# An antibody Fv against the late promoter transcription accessory protein

An arginine stood out from a loop of the late promoter transcription accessory protein, flanked by an asparagine and a leucine. In the starting antibody Fv, VL lay against this arginine, while VH covered the leucine and reached across the neighboring helices.

Target sequence: MPEDKVMTAEAFSERVLLRSLAANESILESLAAVVQDLDLEEESIKKLITPPLYSRLEAECADNRLIKNFKRSKKLDMFHGVL

Starting Fv: VH: EVQLVESGGGLVQPGGSLRLSCAASGFTFKVFLMNWVRQAPGKGLEWVGEIRSFLSDYTTHYAESVKGRFTISRDDSKNSLYLQMNSLKTEDTAVYYCARLYSLGSPGRNVDPNKYPWGQGTTVTVSS VL: DIVMTQTPLSLSVTPGQPASISCKSSQSLLGDNGKTFLNWVLQKPGQSPQRLIYEASNRFSGVPDRFSGSGSGTDFTLKISRVEAEDVGVYYCMQLLGNPTFGQGTKLEIK

Structure prediction before any mutation:
């Protein structure tokens, strides 16, 4: 992709997932690395996480007990669970 | 290098209060769940509680022995974890550690223990 | 809370000999995802705890291969095939399925 001056949510989320595959590390660790590289604030991070990335991150965190009583909201979750 | 450094321990009387701090460095603190663990003199390890990241709305959980007396908080702008201890009892006397207890496996790799350190601990003594 | 019971609580071993530590949990540590949420940590004298084993049987990087973890369900074992002087300390099993809990610890000494 061409280098953008403004990071889109799609580009951010793709960078996280590609790093996870390339570095063979968890999605949360890759999110941490990209967030650090870009020096992002919490509000920016929430806006940059696409629904597919969020869904994968939730599943991984639940699988490692970082989230307990995990339950997916059916009605408000369309953009969190698909794309 | 990942480091966790606890501070704020000291001598306090029963019924008193104390606030512990844990300074984090070498990792992206704000996205990770953090834990407090304690160890009474000559005893084993005991989990105190946890605080999740902003991604999980800073949700906290506590061991039954400290519920209602201890409060865990964090300040991500300062890379700091806190433990506010109120209504202290002599049985709260311990070394207090901050830690990342939950490891995240990497497919096809051994997990690096240096990413999941324990701090050096800070000593709290509750005594008349 | 999930209760973790270690045996023995103290172990004295001649250098070069094997050691075995048992840990039993009050309920299965097998999660819905097929992972077993059992860890082993070592606290050397005067030090903070350090990581040894995750998911019952996987060594953290840099942990010598003389350490091995095994077991499933509620019964777990840490084995040291040949004990060395640097292995002295207190070994804890720790479960991460529920709110974290630890065994009482097993003190390993060289005799």
């Amino acid at each position: 992709m061409p280098e953008d001056k403004v990071m889109t949510a799609e580009a951010f989320s793709e960078r996280v997932l590609l790093r996870s595959l390339a570095a063979n590390e968890s999605i949360l660790e890759s999110l941490a690395a990209v967030v650090q590289d870009l020096d992002l604030e919490e509000e920016s991070i929430k806006k940059l996480i696409t629904p597919p990335l969020y869904s994968r991150l939730e599943a991984e965190c639940a699988d490692n007990r970082l989230i307990k009583n995990f339950k997916r909201s059916k009605k408000l979750d369309m953009f969190h669970g698909v794309l | 290098e990942v480091q966790l450094v606890e501070s704020g321990g000291g001598l306090v009387q029963p019924g008193g209060s104390l606030r512990l701090s844990c300074a984090a460095s070498g990792f992206t603190f704000k996205v990770f769940l953090m834990n407090w663990v304690r160890q009474a003199p000559g005893k084993g390890l005991e989990w105190v509680g946890e605080i999740r990241s902003f991604l999980s709305d800073y949700t906290t959980h506590y061991a039954e022995s400290v519920k209602g007396r201890f409060t865990i908080s964090r300040d991500d702008s300062k890379n700091s974890l806190y433990l506010q201890m109120n209504s202290l009892k002599t049985e709260d006397t311990a070394v207090y550690y901050c830690a990342r207890l939950y490891s995240l496996g990497s497919p096809g790799r051994n997990v690096d223990p240096n990413k999941y350190p324990w701090g050096q601990g800070t000593t709290v003594t509750v005594s008349s | 809370d999930i209760v973790m019971t270690q045996t023995p609580l103290s172990l004295s071993v001649t250098p070069g000999q094997p050691a075995s530590i048992s840990c039993k949990s009050s309920q299965s540590l097998l999660g819905d995802n097929g992972k077993t949420f059992l860890n082993w940590v070592l606290q050397k004298p005067g030090q903070s705890p350090q990581r040894l084993i995750y998911e019952a049987s996987n060594r953290f990087s840099g942990v010598p291969d003389r350490f091995s973890g095994s077991g499933s369900g509620t019964d777990f074992t840490l084995k040291i095939s040949r004990v060395e002087a640097e292995d002295v300390g207190v070994y804890y099993c720790m479960q991460l399925l529920g709110n974290p809990t630890f065994g009482q610890g097993t003190k390993l000494e060289i005799k």

All structures were computed, and every effect on binding was a prediction drawn from them rather than a measurement. Antibody residues carry the prefix VH or VL and are numbered sequentially along each chain; unprefixed residues belong to the target. Each round was compared with the incumbent, the best design up to that point.

## Round 1: VH Leu104Phe and VL Leu96Gln

VH Leu104, in CDR-H3, nestled among Ser26, Leu28, Glu29, Asn64 and Leu66, whereas VL Leu96, in CDR-L3, only grazed Arg65. With phenylalanine and glutamine in their places, the Fv was expected to be a weaker binder, and the starting design stayed. No reliable binding geometry emerged. The ring may have crowded its surroundings, but the two mutations could not be judged separately.

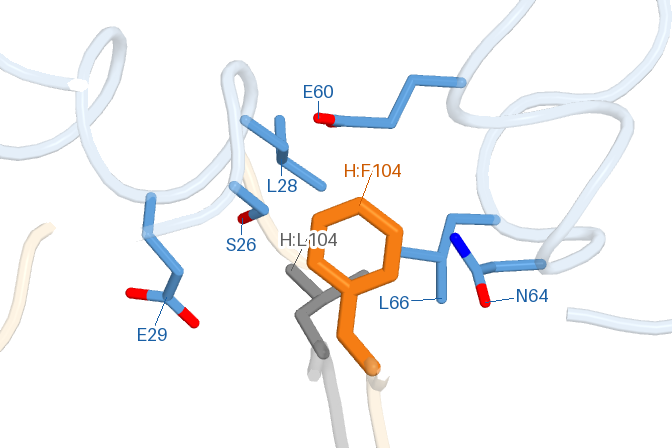
VH Leu104Phe is shown near Ser26, Leu28, Glu29, Asn64 and Leu66, with the old side chain gray, the new one orange and target residues blue. In every panel, a dashed line is a polar contact in that particular model; the text counts only contacts that most of the models share.

## Round 2: VH Phe54Asn

Asparagine replaced VH Phe54, a CDR-H2 residue that rested on Glu42, Ile45 and Lys46. A much weaker binder was expected, and the mutation was dropped. The complex could not be modeled with confidence. A small amide would probably be a poor substitute for a ring covering isoleucine and the aliphatic stems of two charged residues.

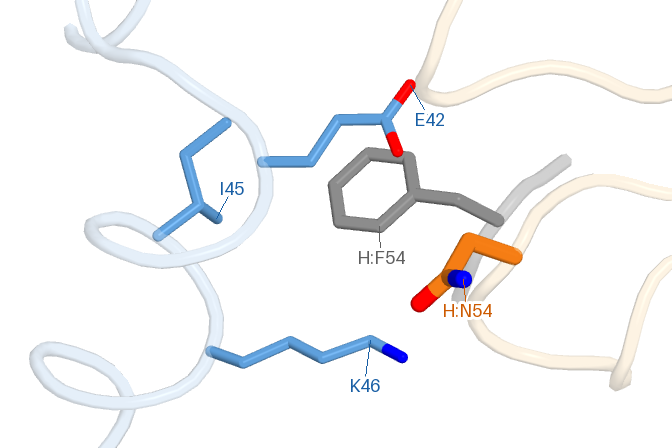
VH Phe54Asn is laid onto the earlier pose beside Glu42, Ile45 and Lys46.

## Round 3: VH Pro107Glu and VL Leu97Tyr

This round put glutamate at VH Pro107, whose backbone hydrogen-bonded to Asn24, and tyrosine at VL Leu97, which held Arg65 through packing and a backbone hydrogen bond. The double mutant was expected to be a much stronger binder and became the incumbent.

VL Tyr97 kept both interactions with Arg65, while VH Glu107 merely brushed Asn24. Elsewhere, VH Arg52 met Ile67, and hydrogen bonds joined the VH Leu55 backbone to Tyr54 and VL Asn33 to Asn64. VH Leu33 left Leu66, and VH Tyr102 left Arg65. An aromatic face may suit arginine's flat cationic group, although neither mutation could be credited alone.

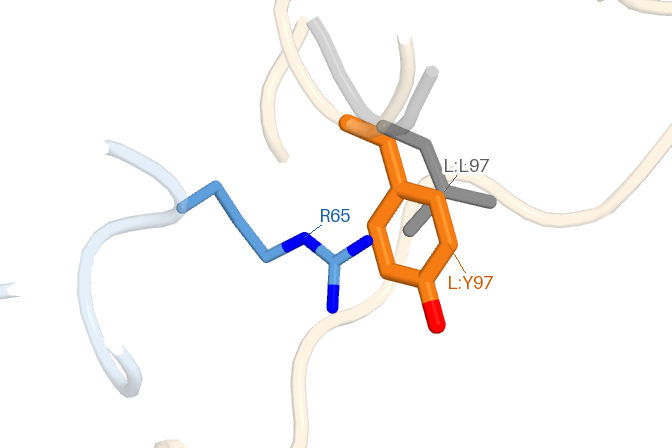
VL Leu97Tyr is shown with Arg65.

## Round 4: VL Phe37Met and VL Tyr97Trp

Two rings beside Arg65 changed together: VL Phe37, which also touched Asn64, became methionine, and VL Tyr97 became tryptophan. The pair was expected to make a far weaker binder and was set aside. Without a dependable model of the complex, the contacts offered no explanation.

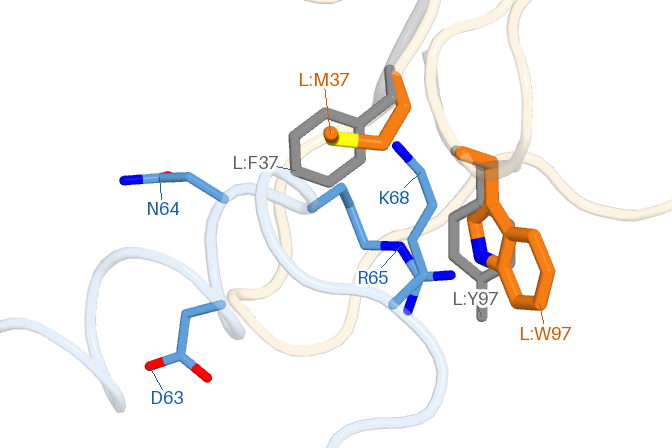
VL Phe37Met and VL Tyr97Trp are laid onto the earlier pose with Asp63, Asn64, Arg65 and Lys68.

## Round 5: VH Ser106Arg

VH Ser106 of CDR-H3, in light contact with Asn24 and Glu25, was mutated to arginine. The incumbent held, as the variant was expected to be a much weaker binder. The arginine lay against both residues and hydrogen-bonded to Ser20 and the Glu25 backbone, but VL Asn33 lost its bond to Asn64. The added contacts may not have repaid the cost of ordering and desolvating a long, charged side chain.

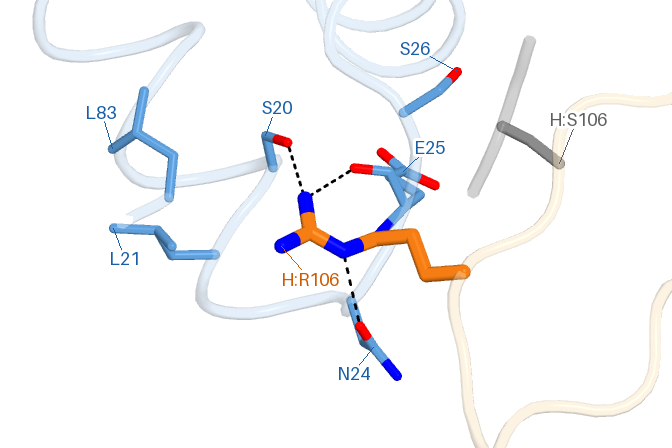
VH Ser106Arg appears near Ser20, Asn24 and Glu25, with the old binder laid onto the new pose.

## Round 6: VH Leu104Ser

Serine replaced VH Leu104, which in this incumbent only skimmed Asn64. The expectation was a far weaker binder, so leucine stayed. The serine's backbone bonded to Asn64 and VL Phe37 reached Asp63, but the Fv shifted, parting VH Tyr102 from Leu66 and Lys68 and breaking the bond from VH Leu55 to Tyr54. Leucine's bulk may have helped seat the loop even where its direct contact was slight.

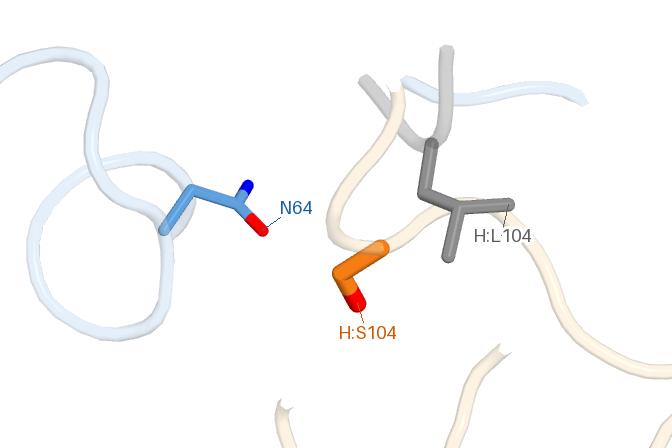
VH Leu104Ser is shown beside Asn64.

## Round 7: VL Tyr97Ser

VL Tyr97, lying against Arg65 and bonded to it through the backbone, was cut down to serine. This variant was expected to be a much weaker binder and was discarded. In an altered pose, serine made only glancing contact with Phe70, and hydrogen bonds to Tyr54, Asn64 and Lys68 disappeared elsewhere. A sizable side chain here seemed necessary to hold Arg65.

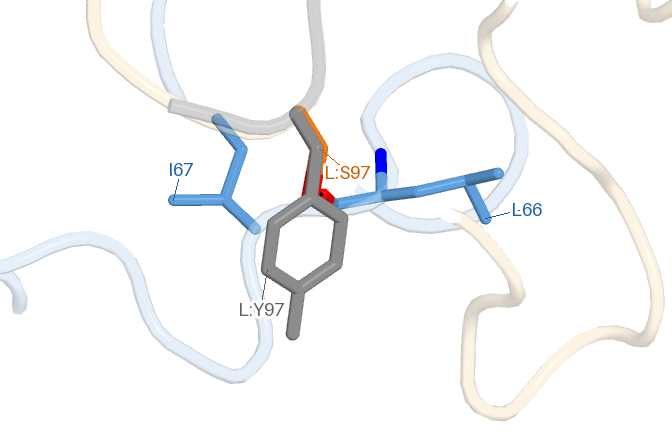
VL Tyr97Ser appears with Leu66 and Ile67, the old binder laid onto the new pose.

## Round 8: VL Gly98Tyr

Tyrosine was introduced at VL Gly98, a CDR-L3 residue at the fringe of Lys68. A far weaker binder was expected, and glycine was retained. The ring scarcely reached Arg65 and Lys68, while the bond between VL Asn33 and Asn64 was lost. Glycine may have allowed a loop conformation that tyrosine disfavored.

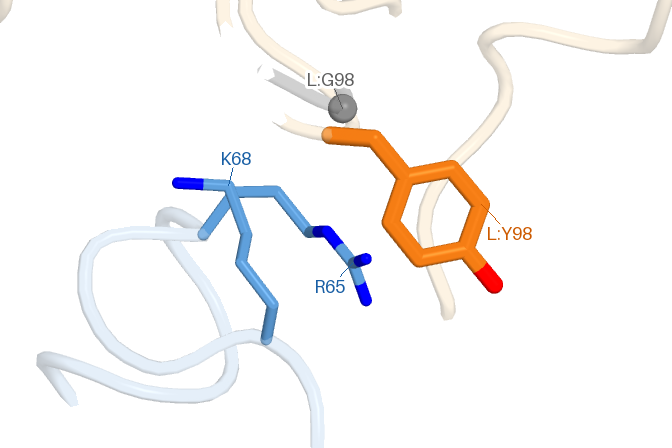
VL Gly98Tyr is shown with Arg65 and Lys68.

## Round 9: VH Thr28Ile

In CDR-H1, VH Thr28 sat against Ala32 and Val35 and hydrogen-bonded to Gln36 and the Ala32 backbone. Mutating it to isoleucine was expected to give a much weaker binder, leaving the incumbent in place. Isoleucine touched Ala32 and Gln36 but formed neither bond. VH Asp76 also drew away from Glu42, and VL Asn33 lost its bond to Asn64. The missing hydroxyl was the likely cause, since both side chains are beta-branched.

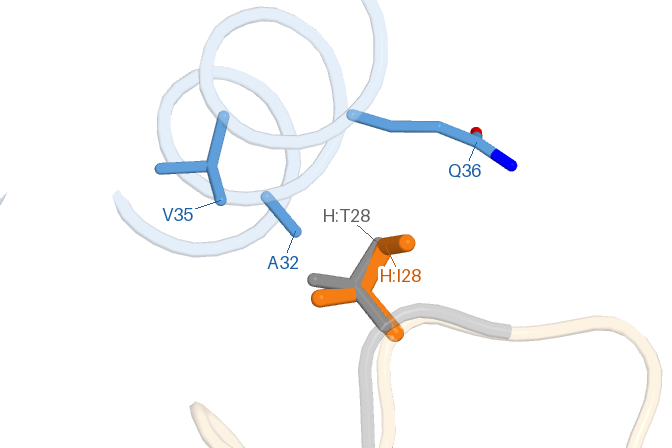
VH Thr28Ile is shown against Ala32, Val35 and Gln36.

## Round 10: VH Thr28Arg and VH Phe32Leu

Arginine replaced VH Thr28, with its bonds to Ala32 and Gln36, and leucine replaced VH Phe32, which spanned Leu28, Glu29 and Ala32. The result, expected to be a far weaker binder, was not kept. The arginine contacted Ala32 and Ala33 but approached the like charge of Arg19, and the leucine retained only Leu28. The Fv moved, giving up contacts with Ile67, Tyr54 and Glu42. Repulsion, lost hydrogen bonds and thinner packing could all have contributed.

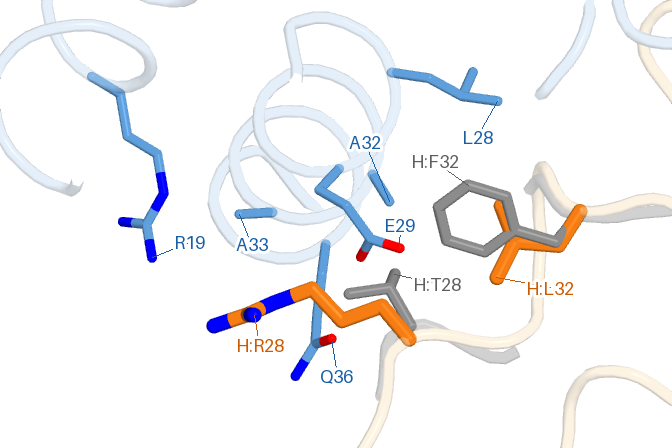
VH Thr28Arg and VH Phe32Leu appear near Arg19, Leu28, Glu29, Ala32 and Ala33, with the old binder laid onto the new pose.

## Round 11: VL Phe37Met

The CDR-L1 ring of VL Phe37, resting on Asn64 and Arg65, was now changed to methionine on its own. It was expected to yield a much weaker binder, and phenylalanine remained. Methionine hardly met Asn64, and the displaced Fv lost VH contacts with Ile67, Tyr54 and Glu42. A rigid ring probably supported the target loop better than a flexible chain. This mutation might therefore have accounted for round 4, leaving the tryptophan's effect unresolved.

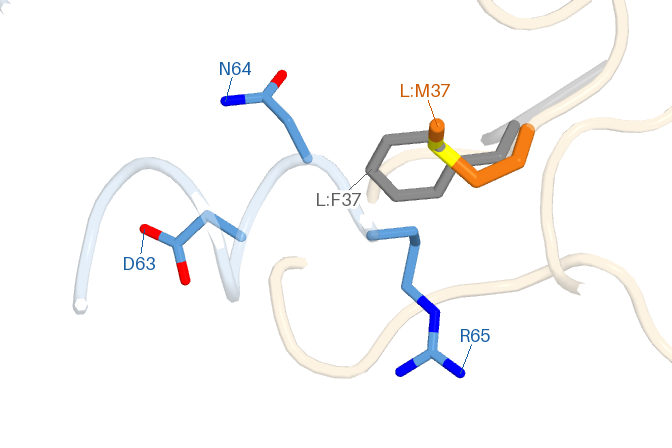
VL Phe37Met is shown with Asp63, Asn64 and Arg65.

## Round 12: VH Arg52Asn

VH Arg52 of CDR-H2, which hydrogen-bonded to the Leu66 backbone and leaned on Ile67, became asparagine. The variant was expected to be a stronger binder and took over as incumbent. Asparagine preserved the hydrogen bond while releasing Ile67. VH Glu50 gained a salt bridge to Lys68, VH Val31 and VH Leu33 settled onto Leu28 and Leu66, respectively, and VH Asp76 eased off Glu42. Removing a bulky cation may have let Lys68 reach its acidic partner.

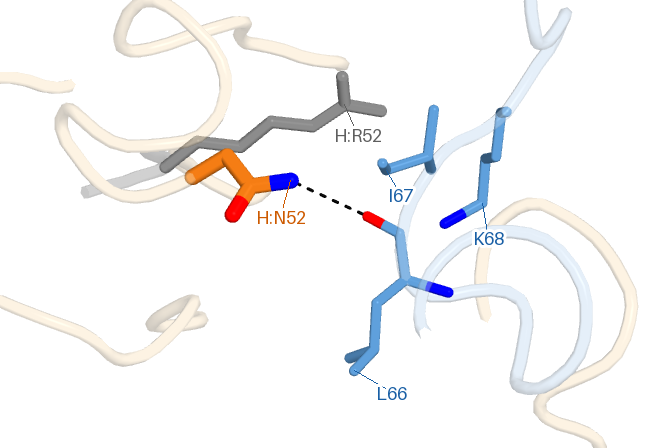
VH Arg52Asn is shown beside Leu66, Ile67 and Lys68.

## Round 13: VH Lys30Ser

Serine took the place of VH Lys30, a CDR-H1 residue hydrogen-bonded to the Leu40 backbone. A much weaker binder was expected, so lysine was kept. Serine touched Glu42 instead, VH Asp76 again pressed against that glutamate, and VH Thr28 lost its bond to Gln36. Lysine probably supplied both reach and a helpful positive charge in an acidic neighborhood.

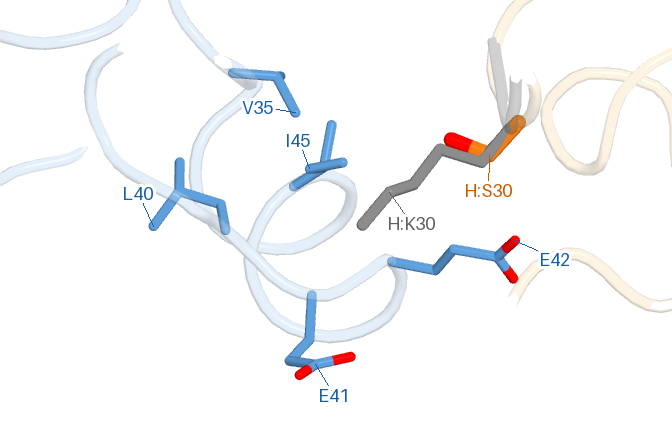
VH Lys30Ser is shown near Leu40, Glu41 and Glu42.

## Round 14: VH Val31Tyr and VL Asn33Lys

Tyrosine replaced VH Val31, which lay on Leu28 and Ala32, and lysine replaced VL Asn33, which touched Asp63 and bonded to its backbone and to Asn64. Together they were expected to produce a far weaker binder, and neither was carried forward. The tyrosine added contact with Leu31, and the lysine traded the hydrogen bonds for a salt bridge to Asp63. However, the pose changed, and VH Thr28 and VH Lys30 lost their bonds to the target backbone. The larger residues may have pried these anchors loose, though their shares were unknown.

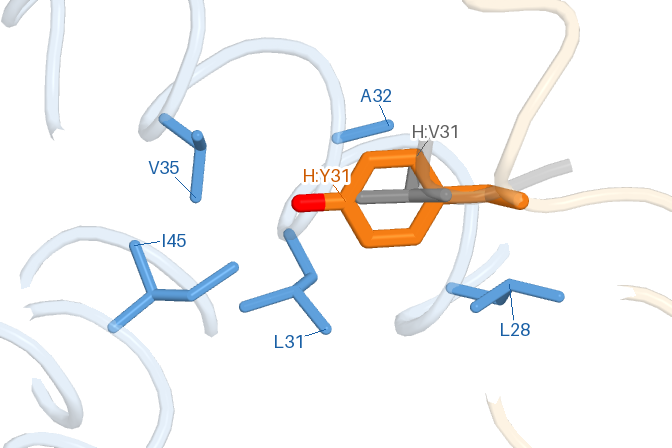
VH Val31Tyr is shown with Leu28, Leu31 and Ala32.

## Round 15: VH Phe32Tyr and VH Lys115Phe

VH Phe32, covering Leu28, Glu29 and Ala32, became tyrosine, while VH Lys115, salt-bridged to Glu29, became phenylalanine. This Fv was expected to be a much weaker binder and was passed over. The tyrosine kept only Leu28 and Ala32, and the new phenylalanine lay against Glu29. VH Arg100 also lost its salt bridge to Glu29, and hydrogen bonds to Tyr54 and Asn24 vanished. Depriving the glutamate of both counter-charges was plausibly costly, but neither mutation was tested alone.

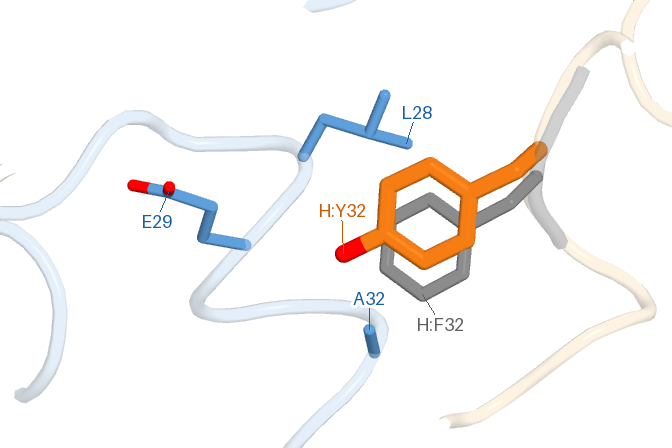
VH Phe32Tyr is shown against Leu28, Glu29 and Ala32.

## The resulting design

The best design was the incumbent from round 12, carrying VH Arg52Asn, VH Pro107Glu and VL Leu97Tyr. It was expected to be a much stronger binder than the starting Fv, and its interface was modeled with confidence.

Final Fv: VH: EVQLVESGGGLVQPGGSLRLSCAASGFTFKVFLMNWVRQAPGKGLEWVGEINSFLSDYTTHYAESVKGRFTISRDDSKNSLYLQMNSLKTEDTAVYYCARLYSLGSEGRNVDPNKYPWGQGTTVTVSS VL: DIVMTQTPLSLSVTPGQPASISCKSSQSLLGDNGKTFLNWVLQKPGQSPQRLIYEASNRFSGVPDRFSGSGSGTDFTLKISRVEAEDVGVYYCMQLYGNPTFGQGTKLEIK

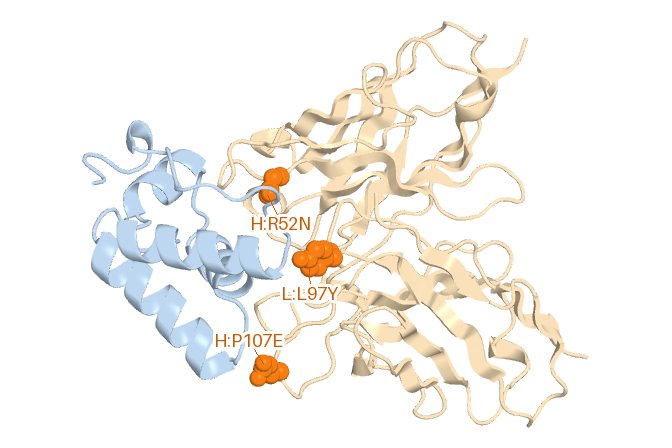
The whole complex is shown with the target pale blue, the binder pale orange and the side chains that differ from the start as orange spheres.

## What the predictions favored

Around the target loop from Asp63 to Lys68, the predictions favored aromatic rings against Arg65, supplied by VL Phe37 and VL Tyr97, with glycine kept at VL 98. Compact amides at VL 33 and VH 52 bonded to the loop's backbone, and VH Glu50 paired with Lys68. VH Leu104 gave a medium-sized hydrophobic bridge between this loop and the helix bearing Leu28.

Along the helices, the preferred design placed nonpolar VH Val31 and VH Phe32 over Leu28 and Ala32, and the ring of VH Phe54 over Ile45. A hydroxyl at VH 28 and a long cationic side chain at VH 30 secured the edge, while VH Arg100 and VH Lys115 balanced Glu29.

The predictions argued against shrinking the packing residues, removing polar anchors, or adding bulk at the lightly touching VH 106 and VL 98. Paired mutations suggested, less firmly, avoiding positive charge near Arg19 and leaving Glu29 its charged partners. Extra local contacts did not help when they cost hydrogen bonds elsewhere in the interface.